User: What surface does this antibody Fv cover on its target, a Cro/CI family transcriptional regulator?

Target: MEELRIYLNALSLEQQHIFAKACGTSLGYLRKAISKDQKLGAELCVCIELISDKAISRKHLRPYDWKNIWLELMPD

Starting design: VH: QITLKESGPTLVKPTQTLTLTCTFSGFSLATSFGSESWIRQPPGKALEWLASINFFDIKYYNPSLKSRLTVTKDTSKNQVVLTMTNMDPVDTATYYCARGLGRVFHYWGQGTLVTVSS VL: DIQMTQSPSSLSTSVGDRVTITCRASQDIDNDLAWYQQKPGKAPKLLIYDASRLQSGVASRFSGSGSGTDFTFTISSLQPEDVATYFCQQDLKPPLTFGQGTKLEIK

The predicted pose of the binder on its target:
Amino acid sequence: MEELRIYLNALSLEQQHIFAKACGTSLGYLRKAISKDQKLGAELCVCIELISDKAISRKHLRPYDWKNIWLELMPD
Amino acid sequence: QITLKESGPTLVKPTQTLTLTCTFSGFSLATSFGSESWIRQPPGKALEWLASINFFDIKYYNPSLKSRLTVTKDTSKNQVVLTMTNMDPVDTATYYCARGLGRVFHYWGQGTLVTVSS
Amino acid sequence: DIQMTQSPSSLSTSVGDRVTITCRASQDIDNDLAWYQQKPGKAPKLLIYDASRLQSGVASRFSGSGSGTDFTFTISSLQPEDVATYFCQQDLKPPLTFGQGTKLEIK
């Protein structure tokens, strides 16, 4: 969640809204989730990773259970 | 069909500033998510990542060269520009522009050899 | 900085042989590794991403495996057009770094 906060704070306000919209959510929702250290849904985590061009990893957004969600990312 | 083309000088004197332009075709920098990067390869040596710029104009630089590098994007011209100051003979290399997602380089230009000689 | 070390630096083998190239990261990079092919006078071409995933349009004789610090690139049956230099690249974090390359030749 800290990576998401830093990334958004580097953007202009307009770009922050564009980022949130591209992820299928609102800036207000993202800011609230960051403030509360709230667990984001798996689909939103994937979108954030894609739209940030991997600057924000879904593993960092879901550090405690990403291995149980994205089996394709586990080492074999 | 996405293509990238590097342009700029092929011969530079020591201490001069190098400016290279990458022109993109087949997509729009203004509307397409992803990152554009500069990577160089000295003759017979490994590739070295120099700089990247993403859709949101966030810039990343190789820390060993950060004070010498500037990357900018002009979406109206569909171009990304690299500036590298205080060129030295050790900077002689083929310079590539590249584009990709997830810090992987899916599309490369043909490269341009830049020779730095006194 | 994450250093990438390839082995061997060069390799000469016969058409039809199995080729194995290794790449070692100086620290754990999960599966954040790509493999590229570079033919003489040409730009690199992406072959494999996420350590083991084949890029679209790449021949199925190419494969990758590994995670953490140790990675392997394999050509199951060498073809004449596979003469090139092969590089690994970590994509976990900047500075993005490449292996020194493995030059592959045919006997």

Advisor: The heavy chain (HC) covers a largely hydrophobic patch formed by the target's Y7, L11, F19, A22 and I51, and reaches the loop at D53. The light chain (LC) faces K54, K59 and the tail around P75. All structures and binding outcomes here are computed predictions, not measurements. Binder residues carry HC or LC, and unprefixed residues are the target's. Numbering runs sequentially along each chain, not by an antibody scheme.

User: Taking the start as the incumbent, what does HC F56M + HC I58A do?

Advisor: The pair is predicted to be damaging. In the incumbent, HC F56 nestles among L11, Q15, F19 and I51, while HC I58 rests against Y7 and L11. The candidate cannot be placed reliably, so lost hydrophobic bulk in CDR-H2 is only a plausible cause.

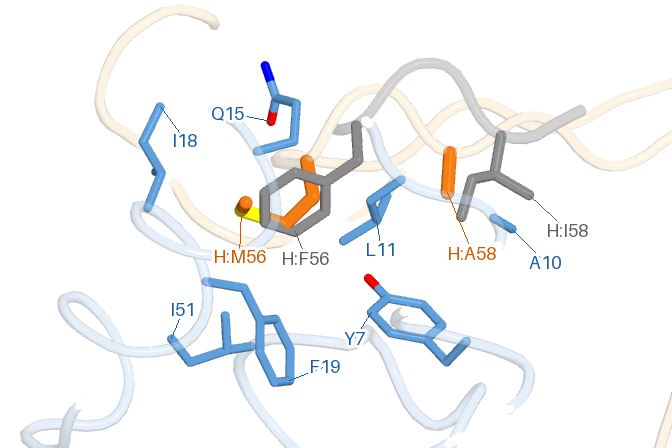
HC F56M + HC I58A near Y7, L11, F19 and I51, with old side chains gray, new ones orange and target residues blue. Each close-up shows one of several predicted models, with close polar atoms joined by dashes; some don't hold up in repeat predictions, and the text doesn't count them.

User: And HC N54I + HC G100R?

Advisor: This candidate is also predicted to be damaging. HC N54 hydrogen-bonds to Y7, which an isoleucine side chain cannot do, and arginine adds bulk where HC G100 grazes D53. Either could matter, but the new arrangement is uncertain.

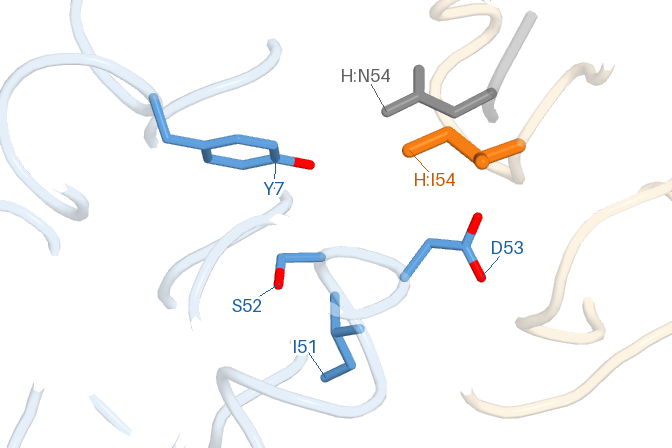
HC N54I beside the target's Y7, I51, S52 and D53.

User: What about HC F33Y + HC L101T?

Advisor: They are predicted to be damaging. Tyrosine adds a hydroxyl where HC F33 meets the nonpolar A22 and I51, while HC L101 only brushes D53. Without a dependable model of the complex, the cause stays open.

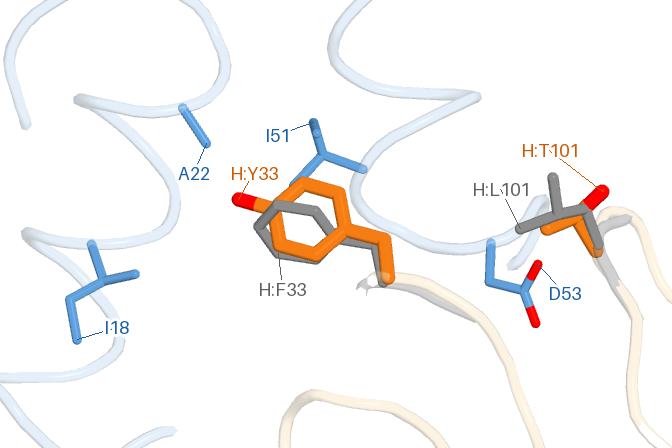
HC F33Y + HC L101T laid onto the earlier design's pose, with I18, A22, I51 and D53.

User: How does HC N54V + HC I58Y fare?

Advisor: It is predicted to be damaging. Valine cannot keep the side-chain hydrogen bond to Y7, and tyrosine might crowd Y7 and L11. Both are inferences, since the candidate's position is unresolved.

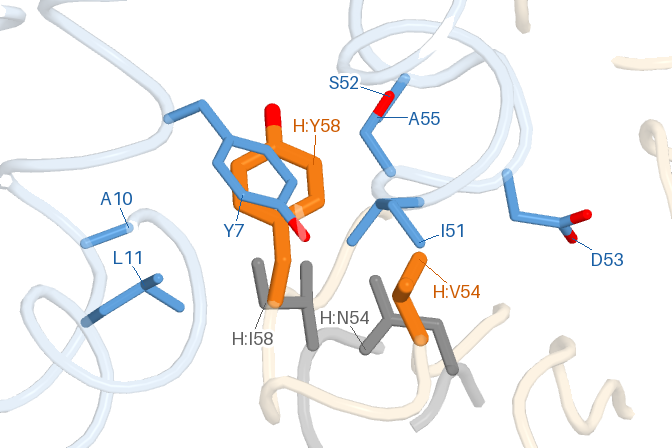
HC N54V + HC I58Y with target residues including Y7, A10, L11 and D53.

User: What happens with HC F56I + LC N31K?

Advisor: These substitutions are predicted to be tolerated, with no real gain, so the incumbent stays. HC I56 keeps F19 and I51 and adds I18, but lets go of L11 and Q15. Where LC N31 skimmed K59 and L73, lysine bonds to the M74 backbone and lies against P75. HC Y60 also replaces HC N54 as the hydrogen-bond partner of Y7. Gains and losses may cancel.

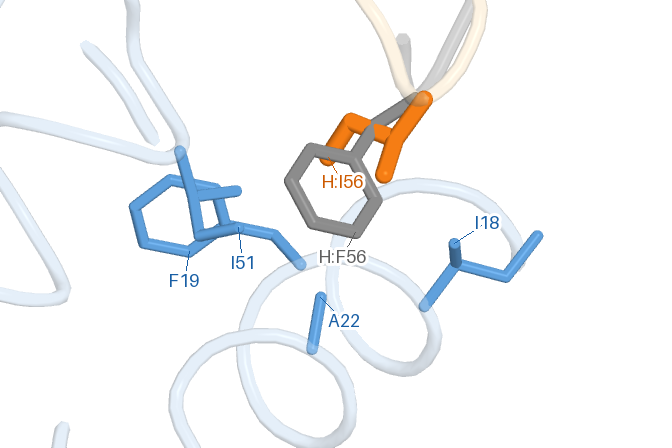
HC F56I near I18, F19, A22 and I51, with the old binder laid onto the new pose.

User: And HC F56K + HC G102H?

Advisor: That combination is predicted to be damaging. Lysine brings a charge to the hydrophobic patch, which is probably costly, and histidine adds a ring where the HC G102 backbone bonds to D53. No trustworthy placement emerges, and their effects cannot be separated.

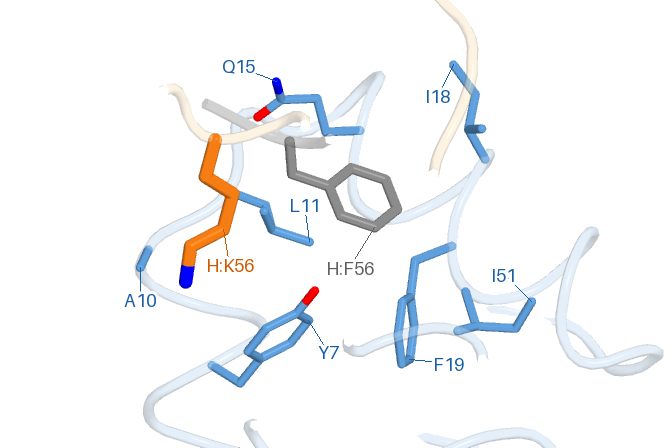
HC F56K among the target's L11, Q15, I18, F19 and I51.

User: What of HC F56M + HC I58M?

Advisor: The methionines are predicted to be damaging. Though nonpolar, these flexible chains may fit around L11 less well than a ring and a branched side chain. Their own contacts are too uncertain to describe.

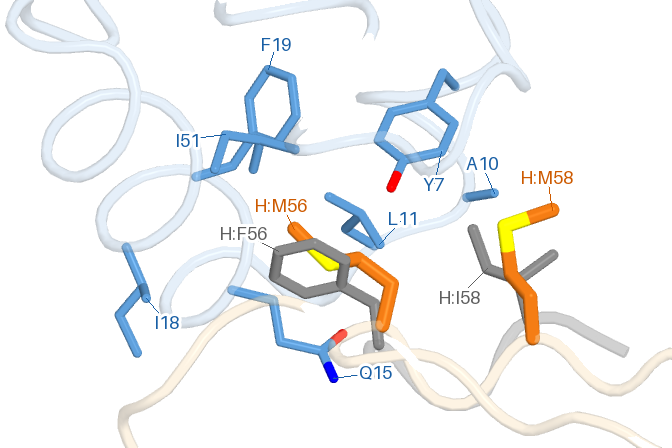
HC F56M + HC I58M with the target's Y7, L11, Q15, F19 and I51.

User: How about HC Y60R + HC R103H?

Advisor: This is predicted to be tolerated, about level with the incumbent, which remains. HC H103 turns a glancing approach into contact with D53 and K54, including a bond to the D53 backbone. HC R60, at an already peripheral position, finds no steady partner. The binder shifts, separating HC N54 from Y7 and HC I58 from L11, which may offset the gains.

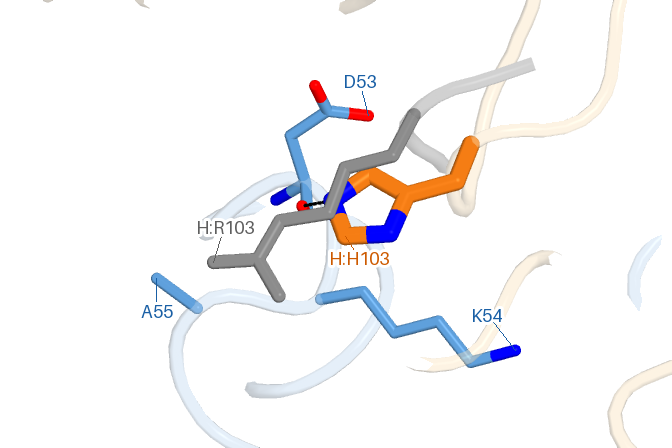
HC R103H beside the target's D53, K54 and A55.

User: What does HC G102K + LC D91Q do?

Advisor: It is predicted to be strongly advantageous and becomes the incumbent. In CDR-H3, HC K102 keeps the backbone bond to D53, lays its long side chain against L50 and K54, and forms a salt bridge with E49, despite the positive R58 nearby. LC Q91 trades a salt bridge with K54 for a bond from its own backbone to that residue. HC R103 also gains a bond to the K54 backbone. The lysine's reach plausibly helps, but this pair alone cannot apportion credit.

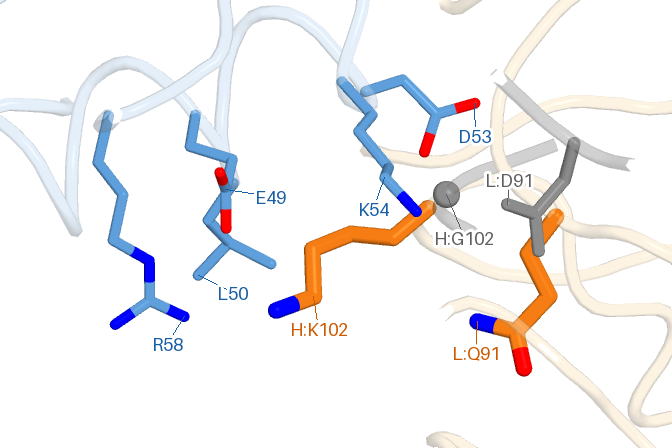
HC G102K + LC D91Q with the target's E49, L50, D53, K54 and R58.

User: And HC N54D + HC F55T?

Advisor: Against the new incumbent, they are predicted to be damaging. HC D54 still bonds to Y7, while HC T55 gives up a faint contact with I18. Elsewhere, HC K102 loses E49 and L50, though these changes do not clearly explain the decline.

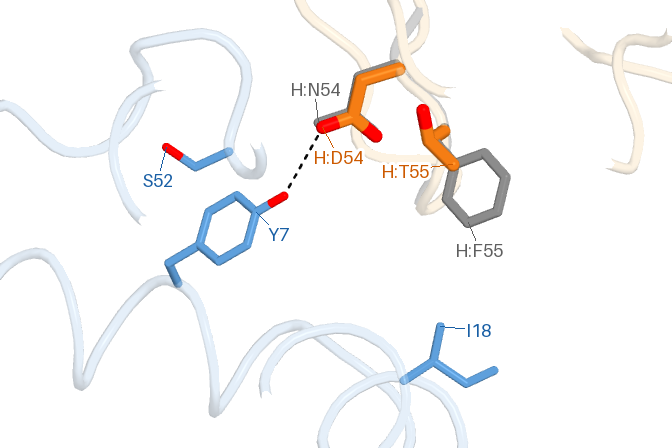
HC N54D + HC F55T near the target's Y7, I18 and S52.

User: What about HC N54E + LC D30T?

Advisor: This candidate is predicted to be advantageous, and both substitutions carry forward. HC E54 keeps the Y7 bond with a longer side chain. LC T30 gives up the salt bridge to K59 but sits against K59 and L73. HC F56 adds I18 and LC S67 bonds to the M74 backbone, suggesting a better overall fit even though HC K102 loses E49 and L50 here too.

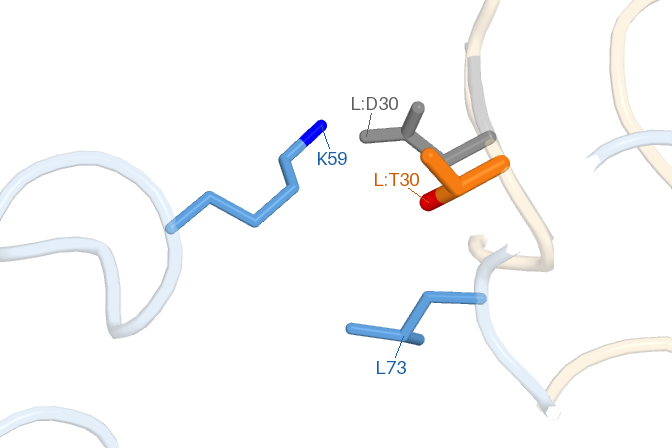
LC D30T beside the target's K59 and L73.

User: How does HC S35N + HC E54Y compare?

Advisor: It is predicted to be damaging. HC N35 preserves serine's bond to D53, but HC Y54 leaves Y7 for I51, S52 and D53. HC K102 and HC R103 lose their hydrogen bonds with K54, so the ring's new contacts may come at the expense of the grip on that loop.

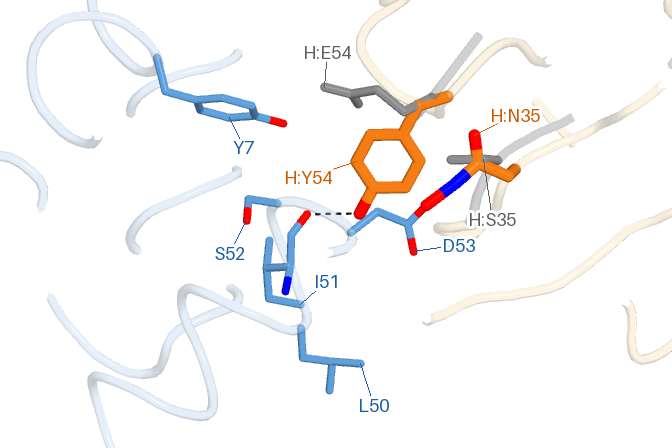
HC S35N + HC E54Y with the target's Y7, I51, S52 and D53.

User: And HC E54D + HC G100K?

Advisor: Together they are predicted to be severely damaging. The Y7 bond survives, and HC K100 forms a salt bridge with D53, which glycine hardly reached. However, the backbones of HC K102 and LC Q91 both lose their bonds to K54. Added bulk may be disturbing the neighbouring fit more than a salt bridge can repay.

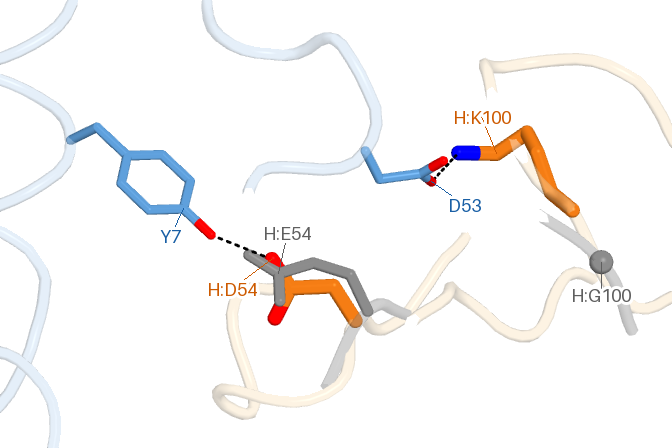
HC E54D + HC G100K near the target's Y7 and D53.

User: What happens with HC R103K + LC L92E?

Advisor: The pair is predicted to be advantageous and gives a new incumbent. LC L92 made little contact with K54, whereas glutamate pairs with the positive K59. HC K103 stays against K54 and moves its hydrogen bond from that residue's backbone to that of D53. HC K102 regains E49 and L50 while losing its backbone bond to K54. Better charge matching is a likely contributor.

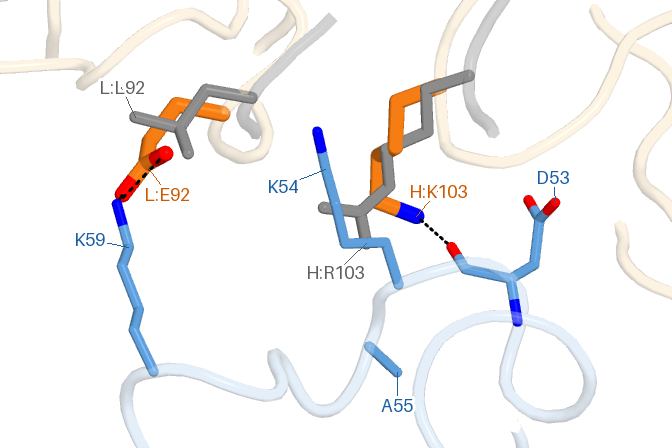
HC R103K + LC L92E with the target's D53, K54, A55 and K59.

User: What of HC I58L + HC K103R?

Advisor: They are predicted to be tolerated, making little difference, so the incumbent holds. Leucine covers Y7, A10 and L11 as isoleucine does, and arginine returns to the K54 backbone. This hints that LC L92E mattered more in the preceding gain.

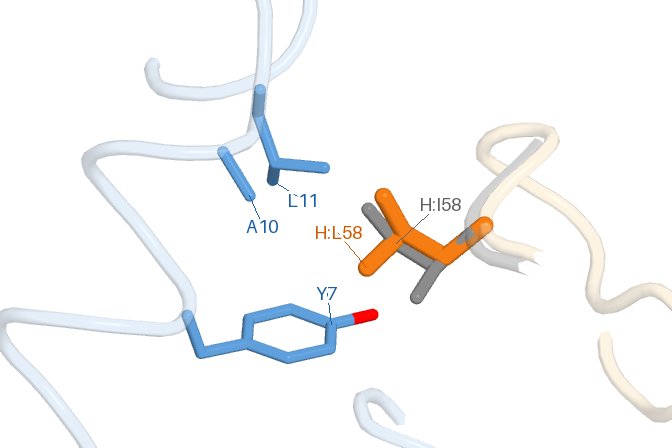
HC I58L against the target's Y7, A10 and L11.

User: How about HC G34H + HC Y60G?

Advisor: This one is predicted to be severely damaging. HC G34 only skirts D53, as HC Y60 does Y7 and A55, and neither replacement holds a contact. HC F56 loses I51, and HC K102 sits less closely on E49. The contacts hardly explain so large a drop; removing one glycine and introducing another may alter the loops' shapes.

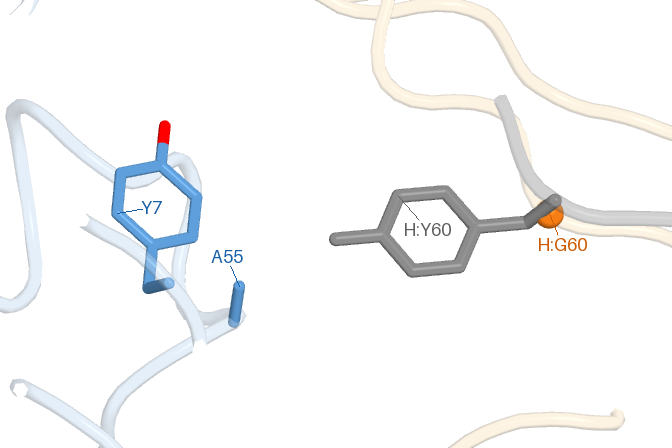
HC Y60G near the target's Y7 and A55.

User: And HC L101T + LC E92Y?

Advisor: The change is predicted to be damaging. HC T101 stays as marginal to D53 as leucine was, while LC Y92 exchanges the K59 salt bridge for slight contact with K54 and K59. HC K102 also loses its bridge to E49, so weaker charge pairing may be responsible.

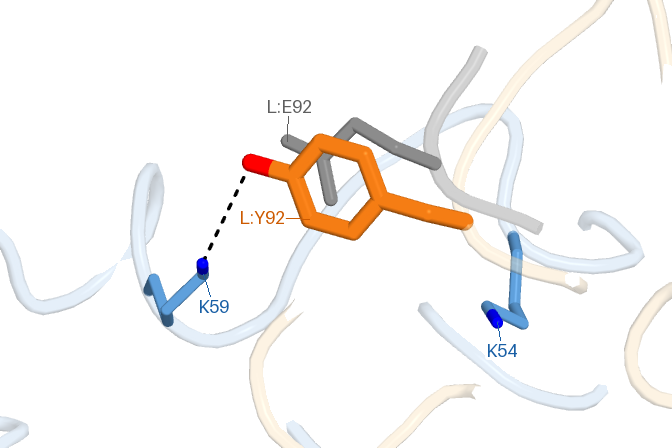
LC E92Y beside the target's K54 and K59.

User: What does HC E54D + HC K102G do?

Advisor: It is predicted to be damaging. The shorter HC D54 no longer bonds to Y7. Glycine retains the backbone bond to D53 but has no side chain to reach E49, L50 or K54, and LC Q91 loses its bond to K54. Both substitutions may contribute.

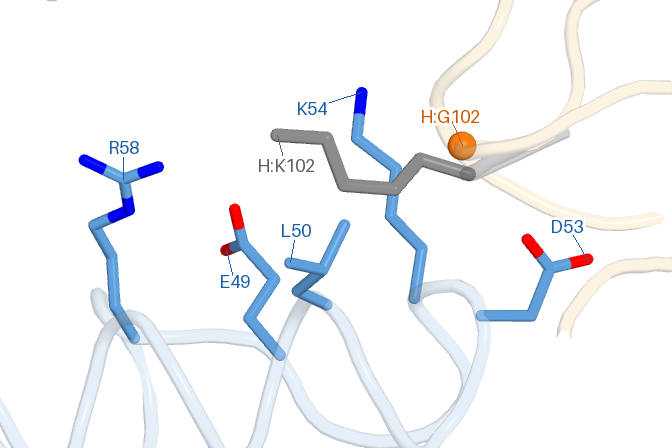
HC K102G with the target's E49, L50, D53, K54 and R58.

User: Which design ranks highest overall, and what does this target want from a binder?

Advisor: The best carries HC N54E + HC G102K + HC R103K + LC D30T + LC D91Q + LC L92E, and its predicted binding ranks far above the start's.

Its sequence: VH: QITLKESGPTLVKPTQTLTLTCTFSGFSLATSFGSESWIRQPPGKALEWLASIEFFDIKYYNPSLKSRLTVTKDTSKNQVVLTMTNMDPVDTATYYCARGLKKVFHYWGQGTLVTVSS VL: DIQMTQSPSSLSTSVGDRVTITCRASQDITNDLAWYQQKPGKAPKLLIYDASRLQSGVASRFSGSGSGTDFTFTISSLQPEDVATYFCQQQEKPPLTFGQGTKLEIK

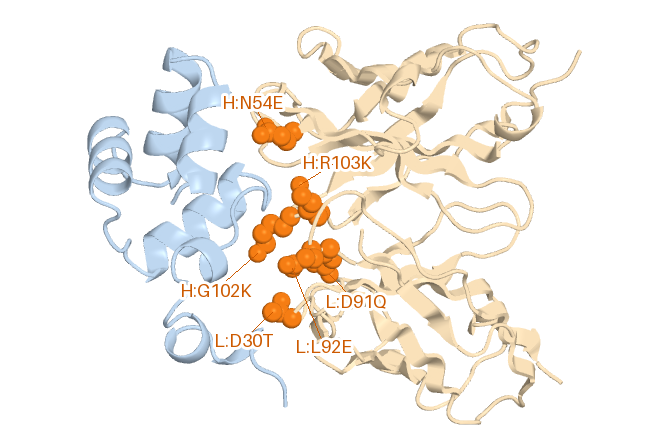
The whole final complex, with the target pale blue, the binder pale orange and side chains that differ from the start as orange spheres.

The predictions favor nonpolar cover for the patch around L11, F19 and I51: phenylalanine at HC 33 and HC 56, and isoleucine or leucine at HC 58. Isoleucine at HC 56 is tolerated in one pairing. Beside that patch, they favor hydrogen bonds from HC E54 to Y7 and from HC S35 to D53.

On the charged surface, they favor lysine at HC 102 reaching E49, lysine or arginine at HC 103 against the loop backbone, LC D32 and LC Q91 holding K54, and LC T30 with the acidic LC E92 at K59.

Because substitutions come in pairs, individual cautions remain inferences. The predictions disfavor candidates with methionine or lysine at HC 56, aspartate or a hydrophobic or aromatic residue at HC 54, or a long basic side chain at HC 100. They also favor leaving HC G34 and HC Y60 alone, however little those residues touch the target.